The target is a DUF3240 domain-containing protein from Gammaproteobacteria.

Target sequence: MRTLLMINIPPTLEEDMVDYLLALDDVDGFTTFAVNGHGEGSYANVAEQVSGHRRRIHFEVLVEPGTVGTVIAGLANQVGKGIHYWYLPVSGFGQT

Starting nanobody, numbered sequentially along the chain: EVQLVESGGGLVQAGGSLRLSCVASGIQMNPKSNAWYRQPPGNERDWVATIYGSNTVYADSVKGRFTVSRDNAKNTLYLQMNSLEPEDTATYYCWDHKYKIWGQGTLVTVSS

A model of the two together, with the target as the first chain:
């Protein structure tokens, strides 16, 4: 059984997030993609103020269920506060 | 030889409180990360709370009602559960991240 942990951060935290995740023995790897955030958040810079949407980096981390809490618990001190995350159970995963 | 043993579960009415304990034997609990998870009847095991170093974090559904703590001298992890709701009914499991082990679980039943 695996859990998909999704974490959404401003780009300024990207290096710290990558370093944090790579330092965890229980995270085999993760995928990132750049996205635009929409909604009620504060804008981080002039470009976001002009465009009306927030630049974000989205992380997908496939972990064992027991690892979810450990990853989340370290975020505030190792990466930053106010980080949004959510998680879903994965019905299957594999590799050829 | 290496195991986690939960205790303190039982039947409680909604609004009540319980305190769960998890005693480690054969190991020293990981000072970085220990956690509580729960498995509601017919559902997957869900994260409840983690103590990571001196930090505590909680799932949204229990925030403000549950408190995780750890007594390293007694090699024991605790979960104080207040304002219990029927939706809190589950088997509660202790987790040690360093050794990747689960306890046997303790059943909590919250009646309305």
């Amino acid at each position: 059984m695996r859990t998909l942990l999704m974490i959404n951060i401003p780009p300024t935290l990207e290096e710290d997030m990558v370093d944090y995740l790579l330092a965890l023995d229980d995270v085999d790897g993760f995928t990132t993609f750049a996205v635009n955030g929409h909604g009620e958040g504060s804008y981080a810079n002039v470009a976001e103020q002009v465009s009306g949407h927030r630049r974000r980096i989205h992380f997908e981390v496939l972990v064992e269920p027991g690892t979810v809490g450990t990853v989340i618990a370290g975020l505030a001190n190792q990466v930053g506060k106010g980080i949004h995350y959510w998680y879903l159970p994965v019905s299957g995963f594999g590799q050829t | 030889e290496v195991q986690l043993v939960e205790s303190g579960g039982g039947l409680v009415q909604a609004g009540g409180s319980l305190r769960l304990s998890c005693v480690a034997s054969g190991i020293q609990m990981n000072p970085k990360s220990n956690a509580w998870y729960r498995q509601p009847p017919g559902n997957e095991r869900d994260w409840v709370a983690t103590i990571y170093g001196s930090n505590t974090v909680y799932a949204d559904s229990v925030k403000g009602r549950f408190t995780v703590s750890r007594d390293n001298a007694k090699n024991t992890l605790y979960l104080q559960m207040n304002s219990l709701e029927p939706e809190d009914t589950a088997t509660y499991y202790c987790w040690d991240h360093k050794y990747k082990i689960w306890g046997q679980g303790t059943l909590v039943t919250v009646s309305s």

All structures and binding effects described here, however plausible, were computed rather than measured.

The first design, A59I + K100R, left predicted affinity about the same as that of the starting nanobody, which stayed the reference. In CDR3, Arg100 kept the lysine's salt bridge to target Asp26 and also reached target Glu64. In CDR2, Ala59 had only grazed target Tyr87, and isoleucine made no lasting contact. The added charge pairing brought no net benefit in this combination.

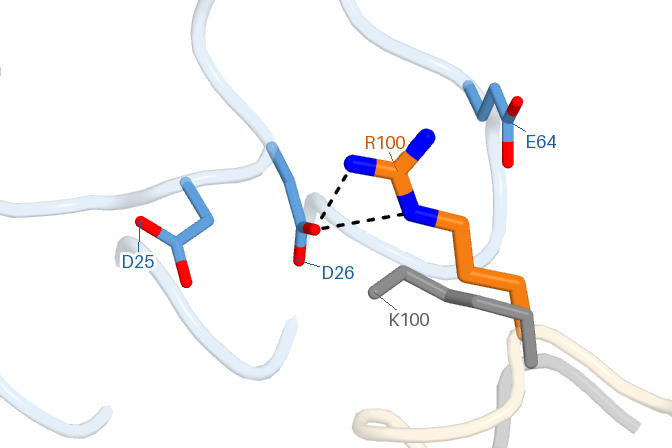
K100R near target Asp25, Asp26 and Glu64, with the old side chain gray, the new one orange and the target's residues blue. Here and below, any dashes link polar atoms that lie close in one sampled model; the text counts only contacts that most of the models share.

With V57M + W95F, predicted affinity was lower, and the complex could not be modelled reliably. Val57 in CDR2 had rested against target Ala73, while Trp95 in CDR3 had covered target Gly66 and hydrogen-bonded to its backbone. Phenylalanine lacks the indole NH that can donate such a bond, and methionine needs more room than valine, so either mutation could have been responsible.

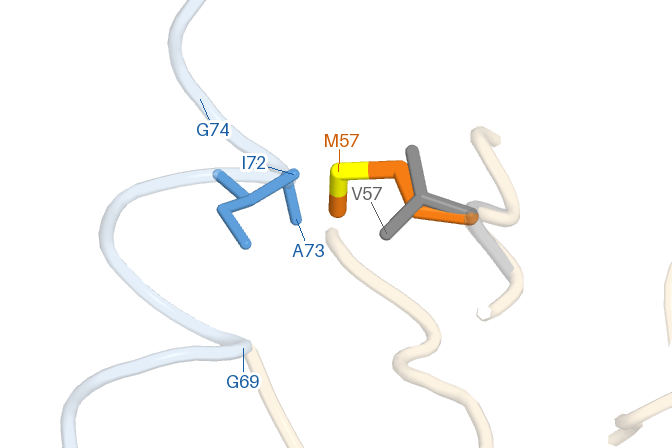
V57M, laid onto the earlier design's pose, near target Gly69, Ile72, Ala73 and Gly74.

T50S alone also lowered predicted affinity, leaving the binding position uncertain. Thr50 in CDR2 had packed against target Gly69. Glycine has no side chain, so its partner must fill the space above the helix, and the methyl group that serine lacks probably helped do that.

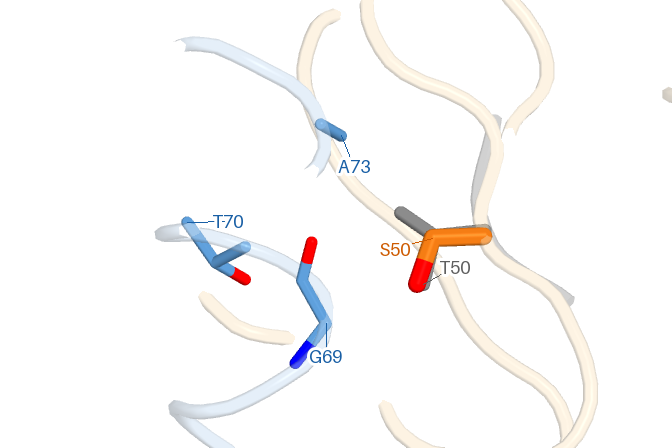
T50S near target Gly69, Thr70 and Ala73.

Predicted affinity was lower for S33E + K100N, again without a dependable model of the complex. Ser33 in CDR1 had touched and hydrogen-bonded to target Thr70, and glutamate may have been too large there. Asn100, being neutral, could not retain the salt bridge to target Asp26. The pair also shifted the binder's charge toward negative beside an acidic target loop.

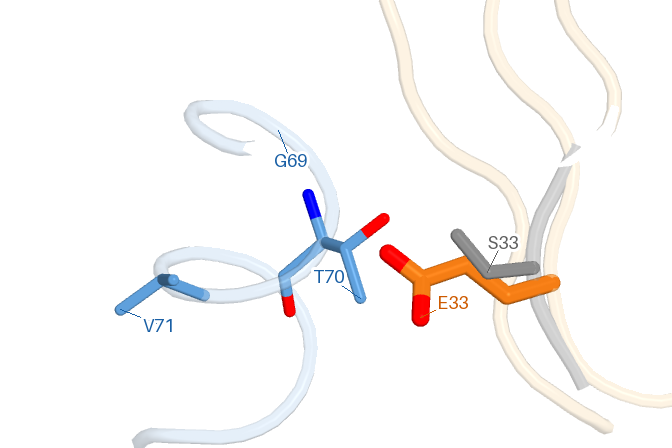
S33E, laid onto the earlier design's pose, near target Gly69, Thr70 and Val71.

N55Y gave lower predicted affinity and no settled pose. Asn55 in CDR2 had only brushed target Ala73 and Asn77, so lost contacts explained little. The much larger ring may have been hard to accommodate beside the helix.

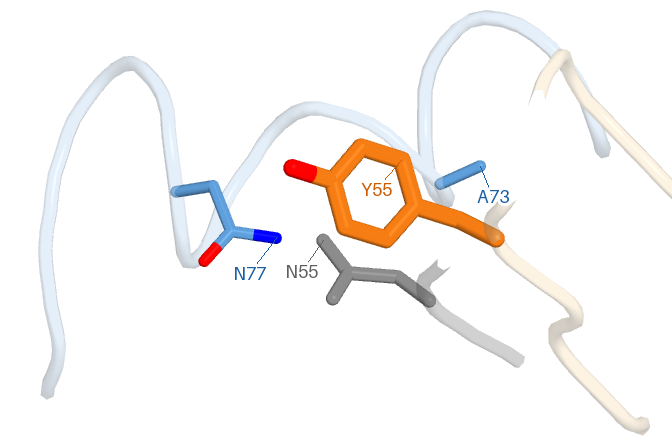
N55Y near target Ala73 and Asn77.

S33A + H97E raised predicted affinity and became the reference. Ala33 gave up the serine's hydrogen bond but still packed against target Thr70. In CDR3, His97 had hydrogen-bonded to target Asp26 while touching it, Thr67 and Thr70. Glu97 kept that packing and instead hydrogen-bonded to both threonines, whose hydroxyls suit a carboxylate. This put like charges close together at target Asp26, but the binder's Lys32 gained a salt bridge to that aspartate, perhaps easing the repulsion. Neither mutation could be credited alone.

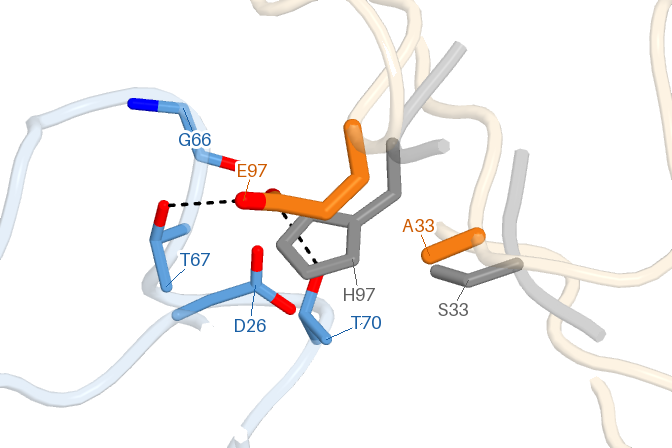
H97E and S33A near target Asp26, Gly66, Thr67 and Thr70.

Against this new reference, T50S + Y52W had lower predicted affinity and could not be placed with confidence. The binder's Thr50 had lain against target Gly69, and its Tyr52, also in CDR2, against target Ala73. Since T50S had already been unfavorable by itself, the result said little about tryptophan.

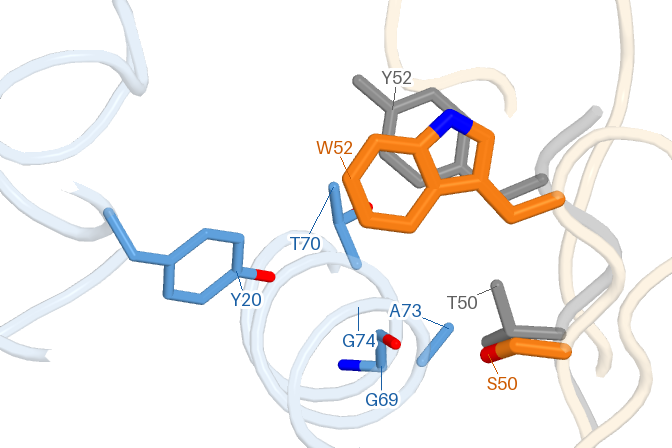
Y52W and T50S near target Tyr20, Gly69, Thr70, Ala73 and Gly74.

E97M made predicted affinity far lower, and no reliable pose emerged. Methionine removed the charge conflict with target Asp26, but it could not replace the carboxylate's hydrogen bonds to target Thr67 and Thr70. Those bonds were apparently worth more than the repulsion cost.

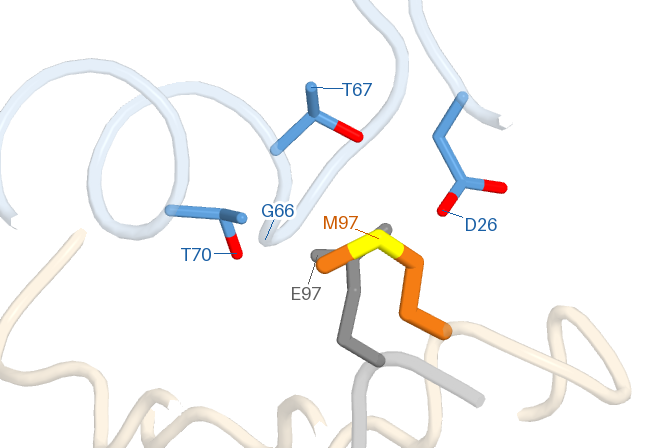
E97M near target Asp26, Gly66, Thr67 and Thr70.

Predicted affinity was higher with T56I, which was carried into the reference. Neither threonine nor isoleucine at this CDR2 position made lasting contact with the target, so the contacts did not explain the gain. An effect on the loop's own shape was one possibility.

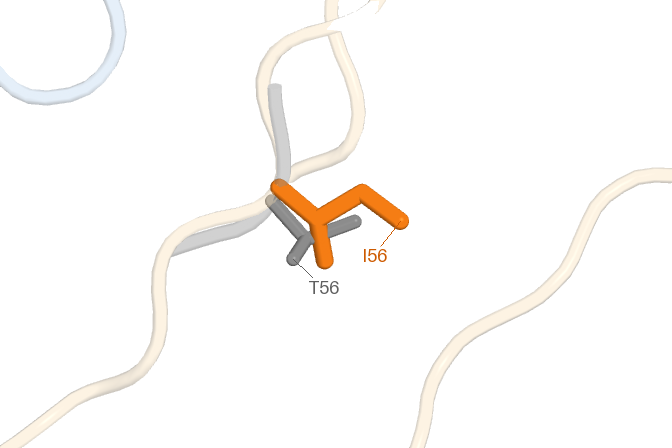
T56I, with no target residue close enough to be drawn.

For K32E + V57L, predicted affinity was far lower and the pose unresolved. Lys32 in CDR1 had formed a salt bridge with target Asp26. Reversing its charge probably turned attraction into repulsion, in a region already holding the binder's Glu97. Leucine also added bulk where Val57 had met target Ala73, and the two effects could not be separated.

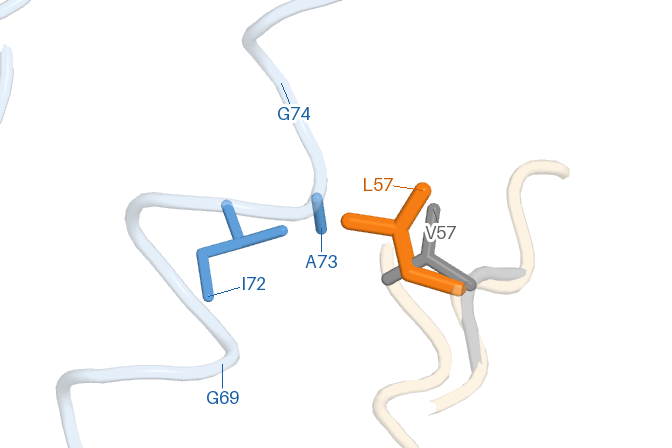
V57L, laid onto the earlier design's pose, near target Gly69, Ile72, Ala73 and Gly74.

Y52W + E97M likewise gave far lower predicted affinity. Trp52 kept the tyrosine's contacts with target Thr70 and Ala73 and added Gly74. Met97, however, retained only packing against target Thr70, without glutamate's hydrogen bonds. Elsewhere, the binder's Lys32, Ala33 and Asn55 lost their links to target Asp26, Thr70 and Asn77, respectively. The broader aromatic contact evidently did not rescue a mutation that had been costly alone.

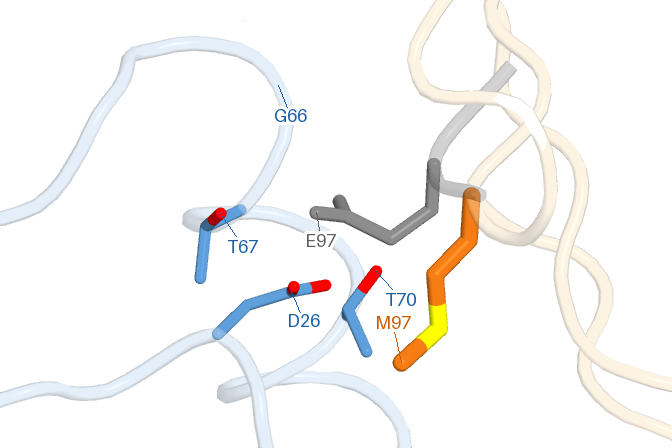
E97M from the paired design, near target Asp26, Gly66, Thr67 and Thr70.

E97D left predicted affinity far lower than the reference's. Asp97 still hydrogen-bonded to target Thr70 and still sat near the like charge of Asp26, but it lost Thr67 and its packing against Asp26. Framework Trp102 also parted from target Pro65. Aspartate is one methylene shorter than glutamate, which suggested that reach mattered as well as charge.

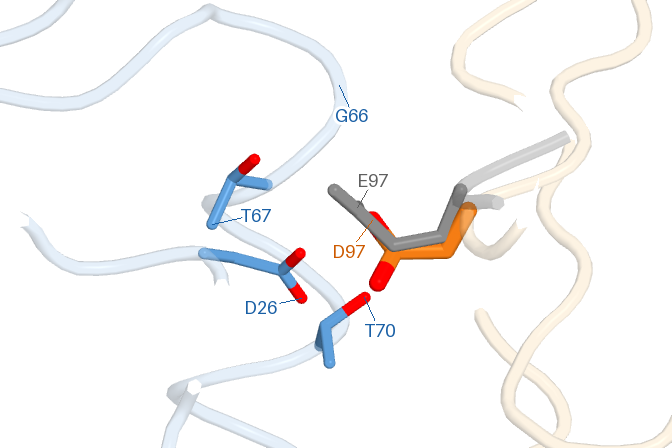
E97D near target Asp26, Gly66, Thr67 and Thr70.

The pair Y52I + E97L had far lower predicted affinity, with no trustworthy model of binding. Isoleucine removed the ring that had lain across target Thr70 and Ala73, and leucine offered no hydrogen-bonding group to target Thr67 and Thr70. Given the other results at binder position 97, leucine alone might have accounted for the loss.

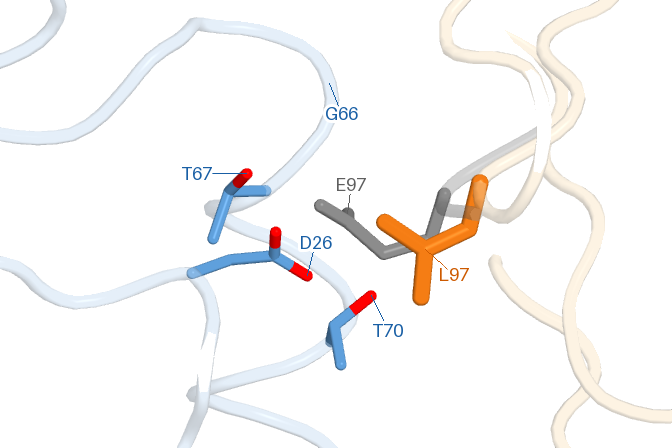
E97L near target Asp26, Gly66, Thr67 and Thr70.

V57G + Y99N brought higher predicted affinity and became the reference. Gly57 only grazed target Ala73, where valine had packed, and position 99 in CDR3 had no lasting target contact before or after. Other binder residues shifted: Tyr52 gained contact with target Leu24 and Asn55 with target Gly74, while framework Glu44 left target Pro89. Removing the valine side chain may have let CDR2 settle differently against the helix, though a contribution from Y99N could not be excluded.

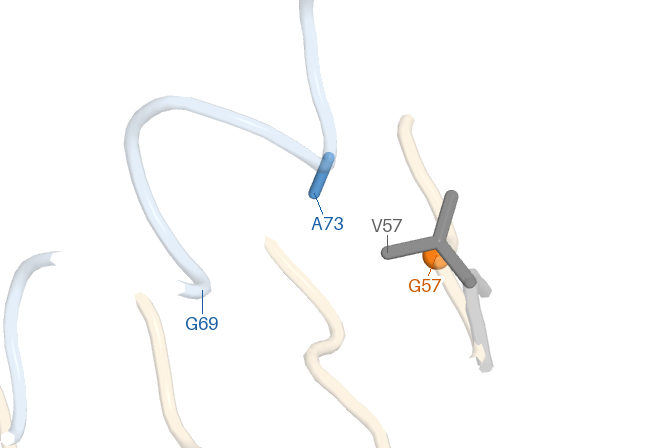
V57G near target Gly69 and Ala73.

Predicted affinity was essentially unchanged by K32N + Y58E, so the reference stood. The binder's Lys32 had by now been pairing with both target Asp25 and Asp26, and asparagine lost those salt bridges. Glu58 in CDR2 only skimmed target Tyr85, as tyrosine had. Unless the mutations offset each other, the lysine was less important than its contacts implied.

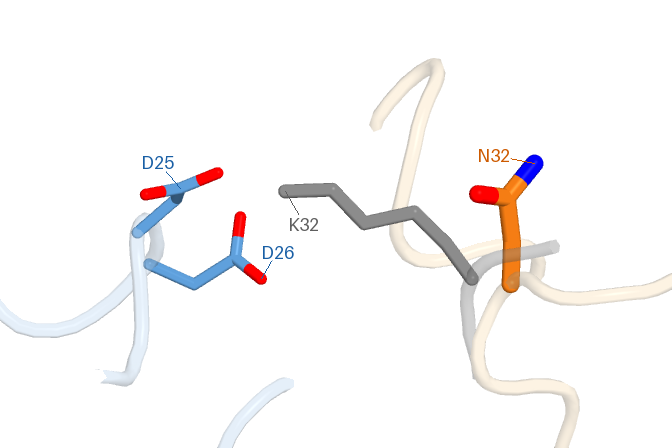
K32N near target Asp25 and Asp26.

Y58F also made no real difference to predicted affinity and was not kept. Both rings made only glancing contact with target Tyr85, so the hydroxyl at this peripheral binder position appeared dispensable.

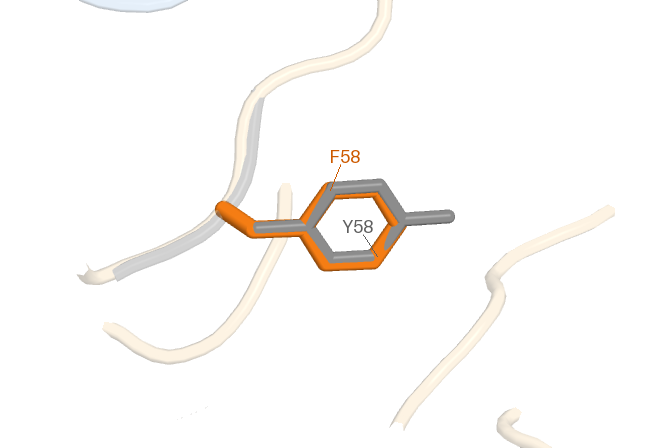
Y58F, with no target residue close enough to be drawn.

With N55M + G57F, predicted affinity was far lower. The binder's Asn55 had packed against target Ala73 and Gly74 and hydrogen-bonded to Asn77, whereas methionine merely touched Asn77. Phe57 packed against target Ala73, and the surrounding contacts rearranged. The binder's Tyr52 exchanged target Leu24 for Ala73, and its Lys32 lost target Asp25. Framework Glu44 regained target Pro89, and the Trp47 backbone hydrogen-bonded to target Tyr87. The added bulk may have pushed CDR2 out of its close fit, a cost the new contacts did not repay.

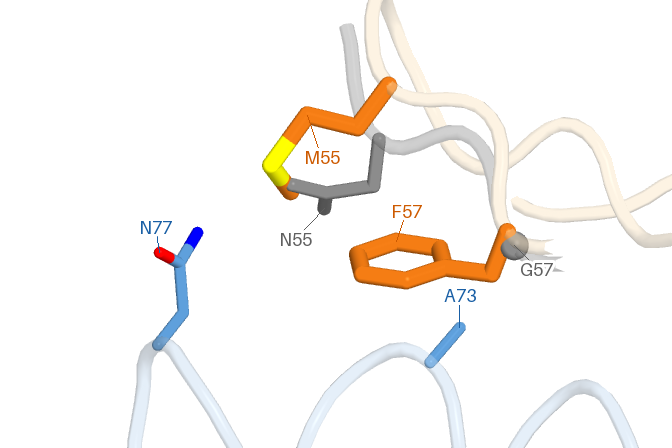
N55M and G57F, with the old binder laid onto the new pose, near target Ala73 and Asn77.

E97Y produced far lower predicted affinity. The ring packed against target Asp26 and Thr70 but, despite its hydroxyl, reproduced neither threonine hydrogen bond. The binder's Lys32 lost target Asp26 and its Ala33 lost target Thr70, although Glu44 touched target Pro89 again. A polar group seemed useful here only if it landed in the right place.

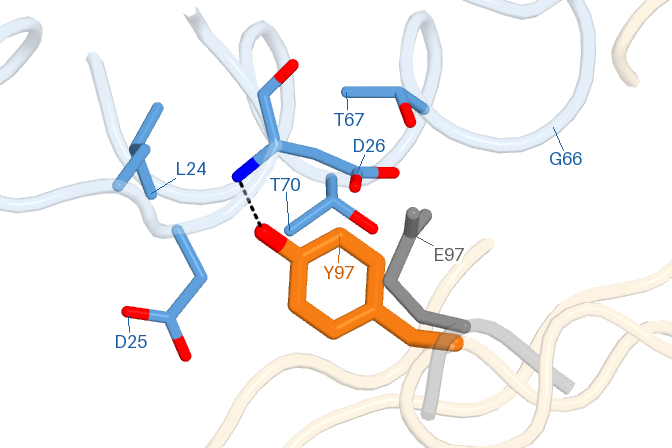
E97Y near target Leu24, Asp25, Asp26, Gly66, Thr67 and Thr70.

Predicted affinity was far lower for Y58Q + E97P as well. Gln58 remained at the fringe, near target Tyr85. Pro97 only grazed target Asp26 and abandoned both threonines, while the binder's Lys32 lost its salt bridges and its Ala33 left target Thr70. New contacts from binder Tyr37 to target Val68 and from binder Lys100 to target Glu64 did not compensate. Proline was the likelier cause, since position 58 had tolerated other changes.

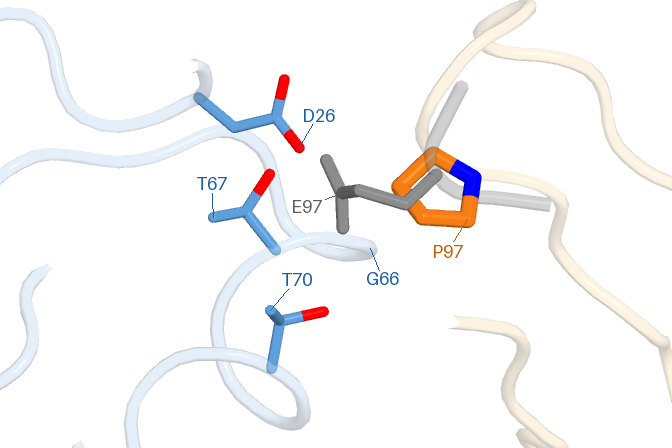
E97P near target Asp26, Gly66, Thr67 and Thr70.

The best design overall carried S33A + T56I + V57G + H97E + Y99N. Its predicted affinity was far higher than the starting nanobody's, and its interface was modelled with confidence.

Final sequence: EVQLVESGGGLVQAGGSLRLSCVASGIQMNPKANAWYRQPPGNERDWVATIYGSNIGYADSVKGRFTVSRDNAKNTLYLQMNSLEPEDTATYYCWDEKNKIWGQGTLVTVSS

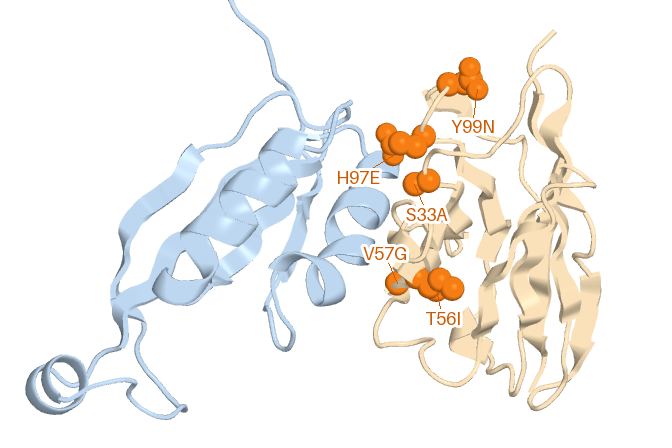
The whole final complex, with the target pale blue, the binder pale orange and the side chains that differ from the start as orange spheres.

The predictions favored a binder that lay closely along the target helix running from Pro65 past Asn77. The clearest preference was for glutamate at binder position 97, long enough to hydrogen-bond to both target Thr67 and Thr70. Shorter, hydrophobic and aromatic replacements all gave far lower predicted affinity, even those that relieved the repulsion with target Asp26.

The binder's aromatic Tyr37, Trp95 and Trp102 covered the start of the helix around target Gly66, with the first two hydrogen-bonding to the backbone. Its Trp47 packed against target Gly69 and Ile72, Tyr52 against Leu24 and Thr70, and Asp46 hydrogen-bonded to target Tyr87, although these preferences were not tested individually. Where the fit was close, the predictions favored compact binder residues: threonine rather than serine at 50, asparagine at 55 facing target Asn77 and, on the evidence of paired mutations, alanine at 33 and glycine at 57. Isoleucine at 56 helped for reasons the contacts did not reveal, and position 58 was permissive.

Binder Lys32 and Lys100 complemented the target's acidic loop at Asp25 and Asp26, though extra salt bridges did not reliably raise predicted affinity. The changes to avoid were replacing Glu97, trimming Thr50, adding bulk at 55 and, less certainly, enlarging 57 or placing an acid at 32 or 33.